The target was a YhcH/YjgK/YiaL family protein from the Rhizobium/Agrobacterium group. Its binding site lay across a helix, strands and adjoining loops, where hydrophobic side chains sat among acidic ones.

Target sequence: MITGSLHHWQFYRATLPACIISAIEAVTALDLPNLPTGRHEIDGEDIFLLIQELSTKPANQLRPEAHRRYIDIQILLEGREAYGVAFPDPHLVPIDDRLETQDIAFYPARPSEYSVELSADDFIVFFPGEFHRPCCEIGAPLAIRKAVIKIDARLLASH

Starting minibinder, 78 residues: GRRRRRRWIVRLEGYRANVVAIDDDDDDDDRVTPPIEVTDPDGNVVATVPKRQPARPRRGESPVFRALRLLKEIVAAR

Computed backbone of the complex, before any changes:
């Protein structure tokens, strides 16, 4: 997991994997406020962008998730959002496994979960297998807009 | 028609590249690099990249990455 801000990441961007640098640069060069919600192809199946508009919810109405194929870069564009995060556990059994068809599995809540709060232009990188509970409210429901970049994890080997 | 057109606006330091990506799966013989029009912060067209690379491979190149590379070159040359 890598946490950062689009306003400050220049200090350490050269230490990140090249595919992550390239994807963030390309997506932040787009006219993000005016992109329609939905899926946008950036580079074939290797890199795609989801533009989402959601309402945050109480954490107990949301499920922790993880992916297998894609790196998941969550960039908050508007509003405020919290993420429940926990260390990976290879022995934890998913409660709903859709990895083969949708690259997602859902997991039970963990006592060790902690919260990370994002403001506009903050981002989190989740690597495959890293648990996250997105879309958690901070005190009350709030409308948010976010960019979710999906990068095929095979590109890490190509660095 | 099954042809689809996608328009991208790619921005860097006030410059804009207007990019058209053509999803033409029935036209394999004439695969060409999509055109790019670049405007400066004042709205003036400062570059237009027409079809001109008959010997270059163009399959699989992301239009967004190509546009951003062009913008970086223009900005660096200021």
């Amino acid at each position: 997991m890598i946490t950062g801000s689009l306003h400050h990441w220049q200090f350490y961007r050269a230490t990140l994997p090249a595919c992550i640098i390239s994807a963030i640069e390309a997506v932040t060069a787009l006219d993000l406020p005016n992109l329609p919600t939905g899926r946008h192809e950036i580079d074939g199946e290797d890199i795609f962008l989801l533009i989402q508009e959601l309402s945050t919810k109480p954490a107990n109405q949301l499920r922790p998730e993880a992916h297998r194929r894609y790196i998941d870069i969550q960039i908050l564009l508007e509003g405020r959002e919290a993420y429940g995060v926990a260390f990976p556990d290879p022995h934890l059994v998913p409660i709903d496994d859709r990895l083969e068809t949708q690259d997602i599995a859902f997991y039970p809540a963990r006592p060790s979960e902690y919260s990370v709060e994002l403001s506009a232009d903050d981002f989190i990188v989740f690597f495959p297998g890293e648990f996250h509970r997105p879309c958690c409210e901070i005190g009350a429901p709030l409308a948010i807009r976010k960019a979710v970049i999906k990068i095929d994890a095979r590109l890490l080997a190509s660095h | 028609g099954r042809r689809r057109r996608r328009r991208w606006i790619v921005r860097l330091e006030g410059y804009r590249a207007n990019v058209v990506a053509i999803d033409d799966d029935d036209d394999d013989d004439d695969r060409v690099t999509p055109p790019i029009e670049v405007t400066d912060p004042d709205g003036n067209v400062v570059a237009t990249v027409p079809k001109r690379q008959p010997a270059r491979p163009r399959r699989g190149e992301s239009p967004v990455f190509r546009a951003l590379r062009l913008l970086k070159e223009i900005v660096a040359a200021r």

All structures and binding outcomes described here were computed by a structure prediction model, and none was measured experimentally.

From the binder's first strand, Trp8 rested against target Leu30, His40 and Ile42, while Arg11 engaged target Ala29 and Asp31. Binder Ser62, in a loop, met target Ile42 and Asp43, and the binder's helix presented Val64, Phe65, Leu68 and Lys72. Each variant was compared with the parent sequence, meaning the best design up to that point.

The swap p.Ser62Ala left predicted affinity essentially unchanged. Serine had hydrogen-bonded to the backbone of target Ile42 and leaned on Asp43, and alanine kept only the latter contact. Binder Val64 gained contact with target Ala26, while binder Phe65 lost target Asp43. The hydrogen bond appeared dispensable, but the swap was not kept.

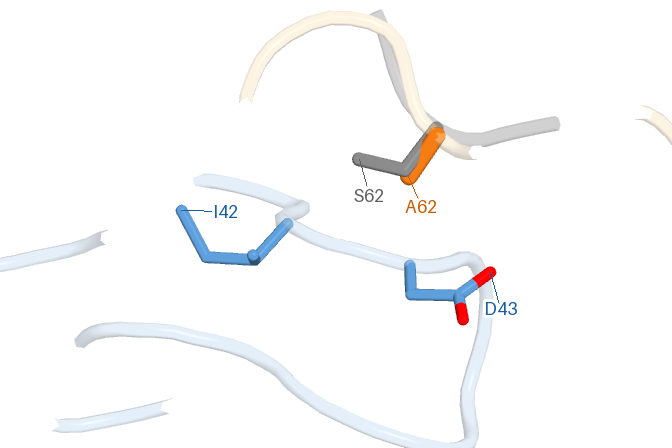
The p.Ser62Ala swap beside target Ile42 and Asp43, with the old side chain gray, the new one orange and target residues blue. Here and below, any dashes link polar atoms that lie close in one sampled model; the discussion ignores those that don't recur across predictions.

The variant p.Pro35Tyr was a better predicted binder and became the parent sequence. Neither residue at this third-strand position made lasting contact with the target, so the contacts did not explain the gain. Proline lacks the amide hydrogen used in strand pairing, and replacing it may have helped the fold.

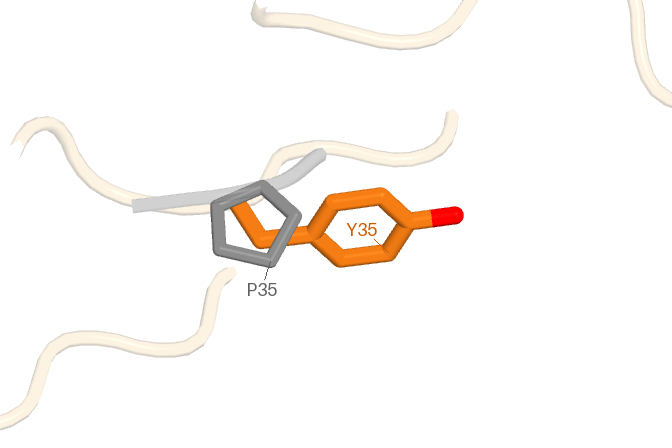
The p.Pro35Tyr swap, with no target residue near enough to draw.

With p.Phe65Leu, in the helix, the modelled interaction got weaker. The phenylalanine ring had spanned target Ser22, Ala26, Ile42, Asp43 and Ile47, whereas leucine reached only Asp43. Binder Lys72 also came near the like-charged target Arg13. Although hydrophobic, leucine probably lacked the breadth to bridge the target's helix and strands.

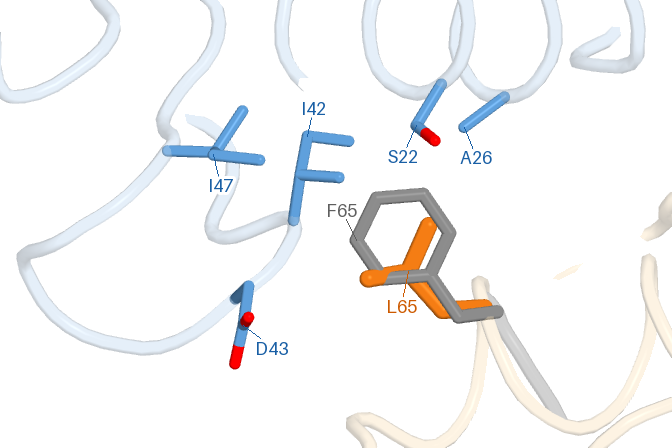
The p.Phe65Leu swap among target Ser22, Ala26, Ile42, Asp43 and Ile47.

The combination p.Arg11Asn/p.Lys51Ile/p.Arg59Pro was expected to reduce affinity sharply. Binder Asn11 kept the backbone-to-backbone hydrogen bond with target Ala29 and added a side-chain bond to that backbone, but gave up the packing and salt bridge with target Asp31. Binder position 51, in the fourth strand, had no stable contact either way. In the binder's loop, Pro59 grazed target Asp43 and Asp46, and the Gly60 backbone gained a hydrogen bond to target Asp43. Stiffening this loop and removing its positive charge may have been costly, though no swap was isolated.

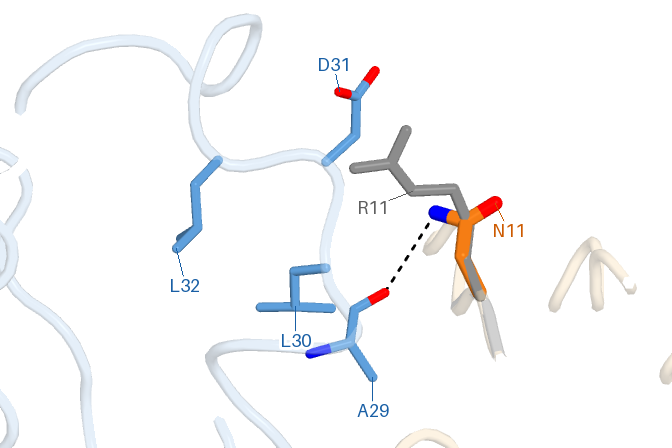
The p.Arg11Asn swap beside target Ala29, Leu30, Asp31 and Leu32.

The helix variant p.Val64Ile/p.Leu68Phe/p.Lys72Leu was far less likely to bind, by the model, and could not be placed reliably on the target. In the parent sequence, Val64 had brushed target Ala26, Leu30 and Ile42, Leu68 had covered target Glu25 and Ala26, and Lys72 had formed a salt bridge with that glutamate. Added bulk, the missing charge or both could have been responsible.

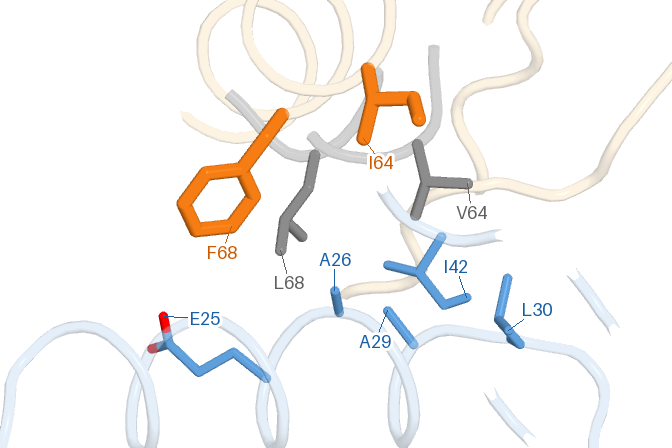
The p.Val64Ile/p.Leu68Phe swaps, overlaid on the parent's pose, with target Glu25, Ala26, Ala29, Leu30 and Ile42.

The variant p.Arg11Leu/p.Phe65Met/p.Leu68Ala was a much poorer predicted binder. It removed the charge that had paired with target Asp31, replaced the binder's central aromatic ring and shortened the side chain lying on target Glu25 and Ala26. No dependable binding arrangement emerged, and the individual effects could not be separated.

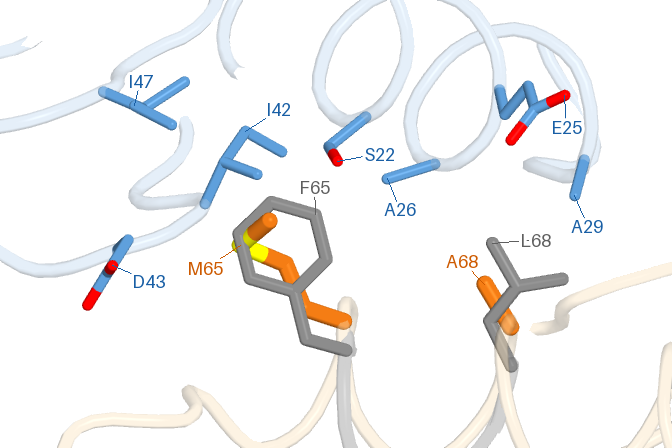
The p.Phe65Met/p.Leu68Ala swaps with target Ser22, Glu25, Ala26, Ala29, Ile42, Asp43 and Ile47.

Carrying p.Ser62Glu, the binder was predicted to bind much more weakly. Glutamate still touched target Asp43 but set a negative charge beside it. The hydrogen bond to target Ile42 disappeared, as did the contact between binder Phe65 and target Asp43. Alanine had incurred those same losses without penalty, so charge repulsion, perhaps compounded by size, was the likelier cause.

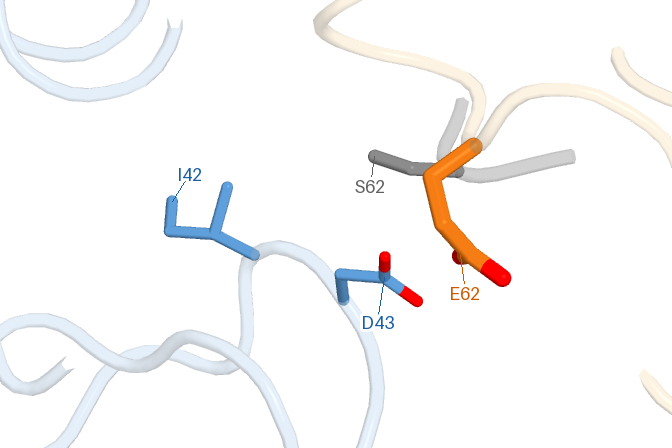
The p.Ser62Glu swap beside target Ile42 and Asp43.

The modelled interaction got far weaker with p.Arg6Asp/p.Arg11His/p.Leu68Arg, leaving the binder's placement uncertain. In the parent sequence, first-strand Arg6 and Arg11 had formed salt bridges with target Glu41 and Asp31, respectively. Aspartate reversed the former charge and histidine largely removed the latter, while arginine brought a charge to the hydrophobic contact with target Ala26. Any of these could have contributed.

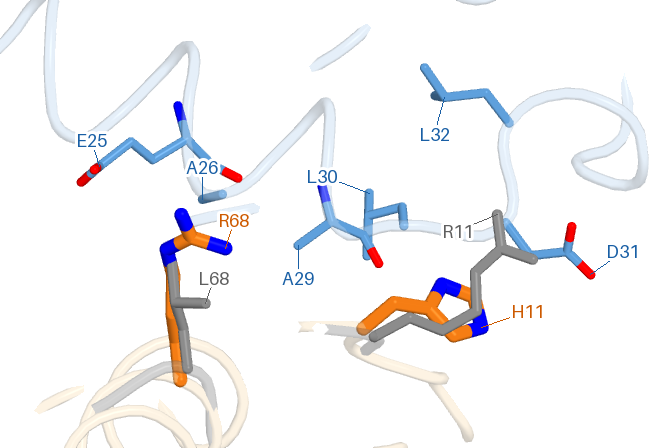
The p.Arg11His/p.Leu68Arg swaps, overlaid on the parent's pose, with target Glu25, Ala26, Ala29, Leu30, Asp31 and Leu32.

The first-strand swap p.Val10Tyr was expected to reduce affinity greatly. Valine had only skimmed target Ala29 and Leu30, yet with tyrosine the model found no convincing complex. The large ring may have had too little room, or it may have disturbed the binder's own packing.

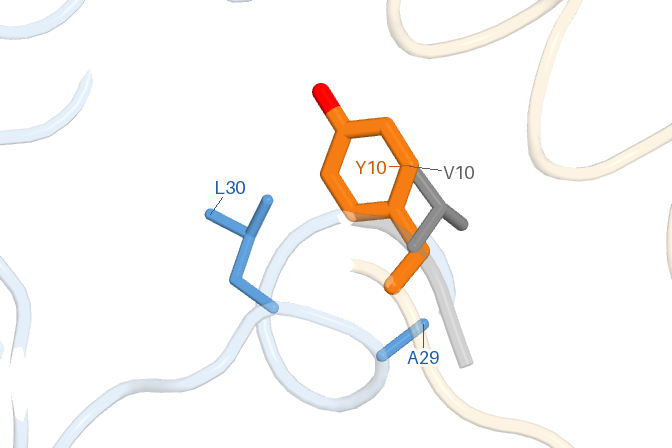
The p.Val10Tyr swap beside target Ala29 and Leu30.

By the model, p.Val10His/p.Val64Tyr/p.Phe65Val made the design much less likely to bind. Rings replaced valines that had lightly touched the area around target Leu30, while the ring reaching target Ile42 and Ile47 gave way to a short side chain. This redistribution of bulk plausibly spoiled the fit, but there was no trustworthy pose to confirm it.

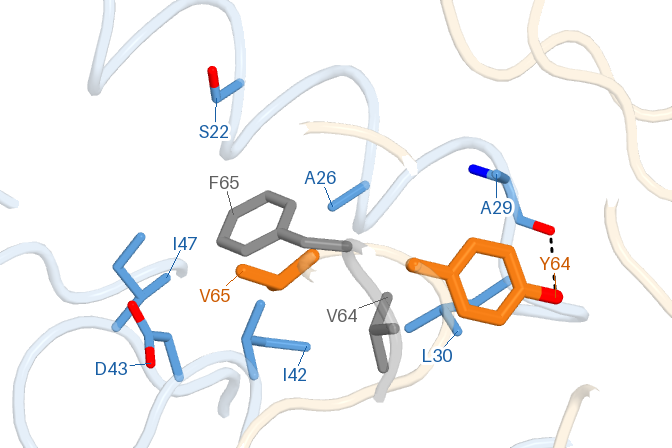
The p.Val64Tyr/p.Phe65Val swaps with target Ser22, Ala26, Ala29, Leu30, Ile42, Asp43 and Ile47.

The variant p.Ile9Leu/p.Ser62Asn/p.Phe65Gly was predicted to bind far more weakly, with no well-defined position on the target. Binder Ile9, in the first strand, had made glancing contact with target Ala29, Leu30 and Asp31, and binder Ser62 had bonded to target Ile42. Glycine removed the aromatic anchor and generally destabilizes helices, making it a reasonable suspect, although the other swaps could not be cleared.

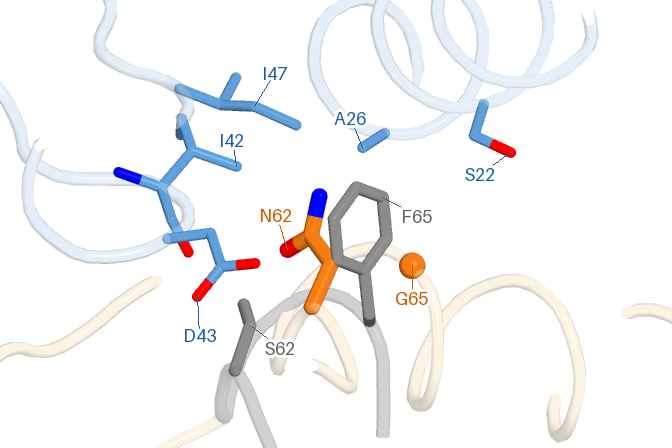
The p.Ser62Asn/p.Phe65Gly swaps with target Ser22, Ala26, Ile42, Asp43 and Ile47.

On its own, p.Lys72Tyr gave a much poorer predicted binder. Tyrosine could not reproduce the salt bridge from the binder's helix to target Glu25, and the model no longer settled on a complex. Together with the earlier variant containing leucine here, this suggested a need for positive charge.

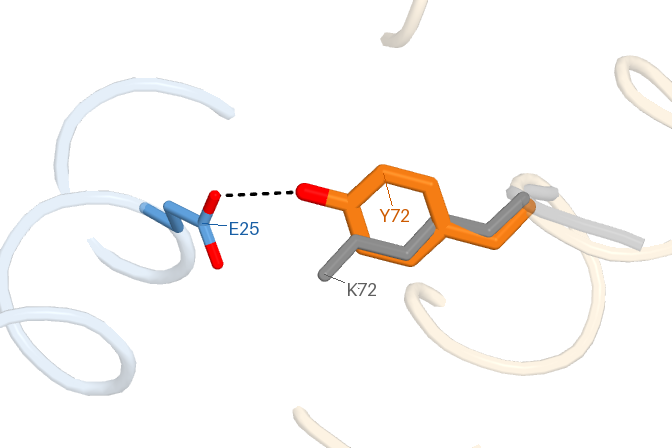
The p.Lys72Tyr swap beside target Glu25.

The swap p.Arg11Tyr made little difference to the modelled interaction and was not carried forward. Tyrosine preserved the main-chain hydrogen bond with target Ala29 and still lay against Asp31, losing only the salt bridge. That charge pair therefore seemed optional.

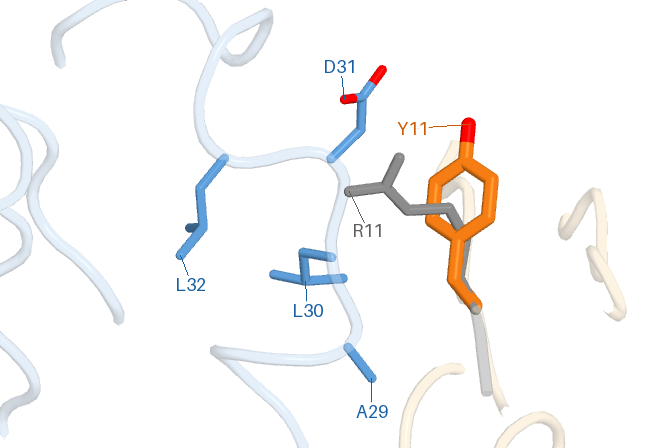
The p.Arg11Tyr swap beside target Ala29, Leu30, Asp31 and Leu32.

Taken alone, p.Phe65Met was expected to reduce affinity severely. Like leucine, methionine retained target Asp43 but lost Ser22, Ala26, Ile42 and Ile47. A flexible hydrophobic chain apparently could not substitute for a broad, flat ring, and this swap might have sufficed to undermine the earlier combination that included it.

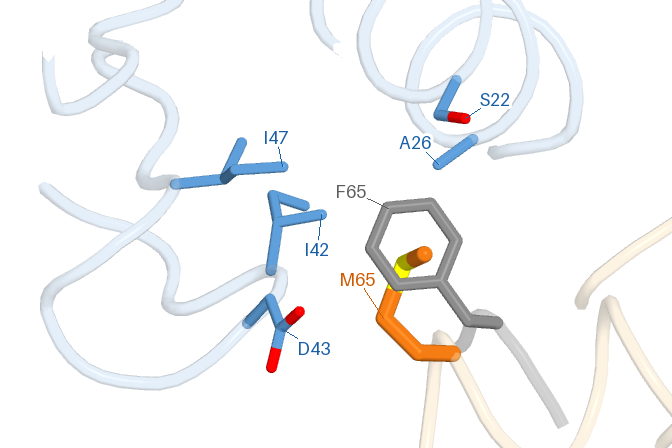
The p.Phe65Met swap among target Ser22, Ala26, Ile42, Asp43 and Ile47.

The variant p.Arg11Gln/p.Thr39Arg/p.Pro50Arg was predicted to bind more tightly and became the parent sequence. Binder Gln11 kept the main-chain bond to target Ala29 but let go of Asp31. Binder positions 39 and 50, in the third and fourth strands, had no persistent target contact before or after. Binder Arg6 gained packing against target Glu41, while binder Phe65 and Leu68 lost target Ile42 and Ala26, respectively. These contacts did not readily explain the gain, which may have reflected extra positive charge or the removal of another strand proline.

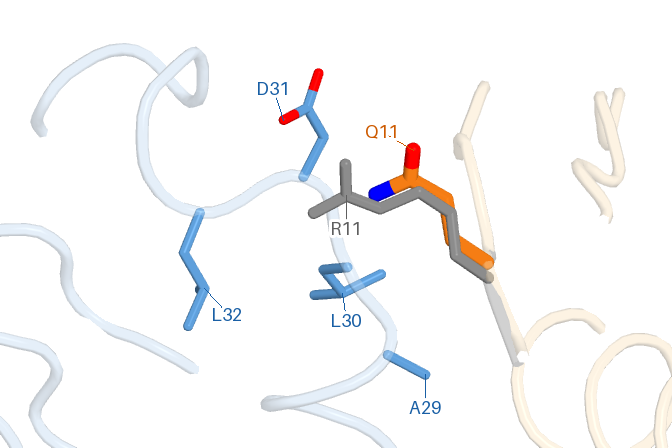
The p.Arg11Gln swap beside target Ala29, Leu30, Asp31 and Leu32.

With p.Gln11Asn/p.Pro34Ile/p.Arg56Phe, the modelled interaction got stronger, and all three swaps were kept. Binder Asn11 supplemented its main-chain bond with a side-chain hydrogen bond to the backbone of target Ala29. Binder positions 34, in the third strand, and 56, in a loop, remained without stable target contacts. Elsewhere, binder Trp8 regained packing against target Leu30, and binder Arg59 settled against target Asp43 in a salt bridge. No single swap could be credited, but asparagine's presence here suggested that the earlier Asn11 variant had suffered from its other swaps, perhaps the loss of Arg59.

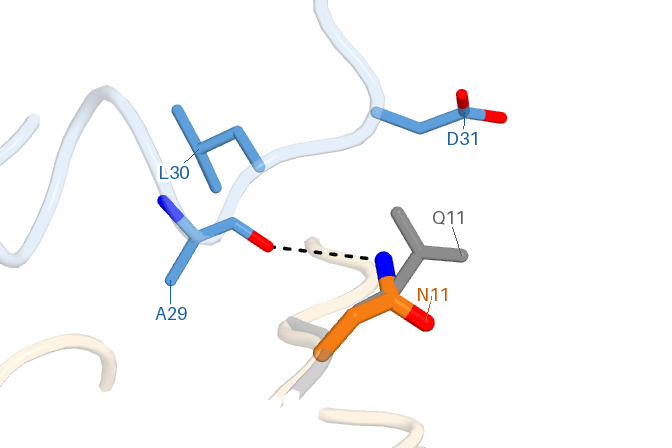
The p.Gln11Asn swap beside target Ala29, Leu30 and Asp31.

The swap p.Arg6Gln yielded a poorer predicted binder and was dropped. Arginine had lain along target Glu41 and formed a salt bridge with it, whereas glutamine offered only a hydrogen bond. Packing was also lost between binder Arg59 and target Asp43, and between binder Leu68 and target Ala26. A long, positive side chain seemed to suit this glutamate better than a neutral one.

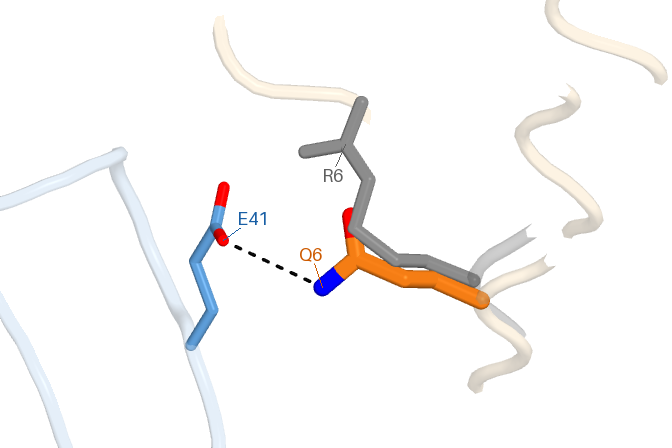
The p.Arg6Gln swap beside target Glu41.

The best design overall carried p.Arg11Asn/p.Pro34Ile/p.Pro35Tyr/p.Thr39Arg/p.Pro50Arg/p.Arg56Phe. It was a far better predicted binder than the starting design, and its interface was modelled with confidence.

Final sequence: GRRRRRRWIVNLEGYRANVVAIDDDDDDDDRVTIYIEVRDPDGNVVATVRKRQPAFPRRGESPVFRALRLLKEIVAAR

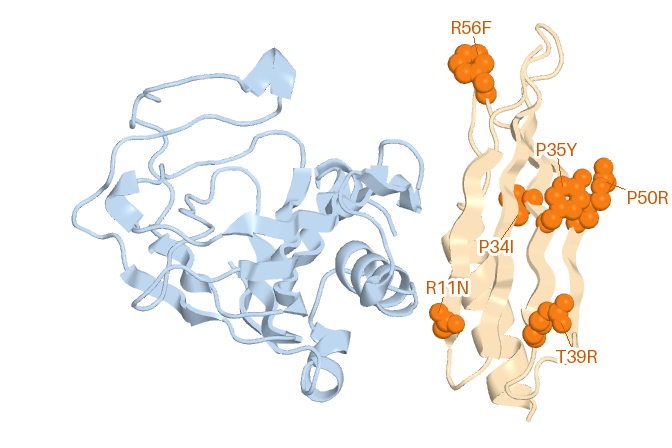
The final complex, with the target pale blue, the binder pale orange and side chains that differ from the start as orange spheres.

For this target, the predictions favored a hydrophobic center surrounded by positive charges. At the center, binder position 65 needed phenylalanine's ring against target Ser22, Ala26, Asp43 and Ile47, supported by binder Leu68 on target Glu25 and Ala26, and by binder Trp8 on target Leu30 and the Glu41 backbone. Around it, binder Lys72 paired with target Glu25, binder Arg4 and Arg6 with target Glu41, and binder Arg59 with target Asp43 and Asp46. Binder position 11 accepted several side chains that preserved the main-chain bond to target Ala29, and position 62 suited a small, neutral residue.

The predictions disfavored aliphatic replacements for binder Phe65, an acid beside target Asp43, a bulky ring at binder position 10, and loss of charge at binder positions 6 or 72. Every improved variant also replaced a strand proline that lacked stable target contact, suggesting that the scaffold behind the interface deserved attention too.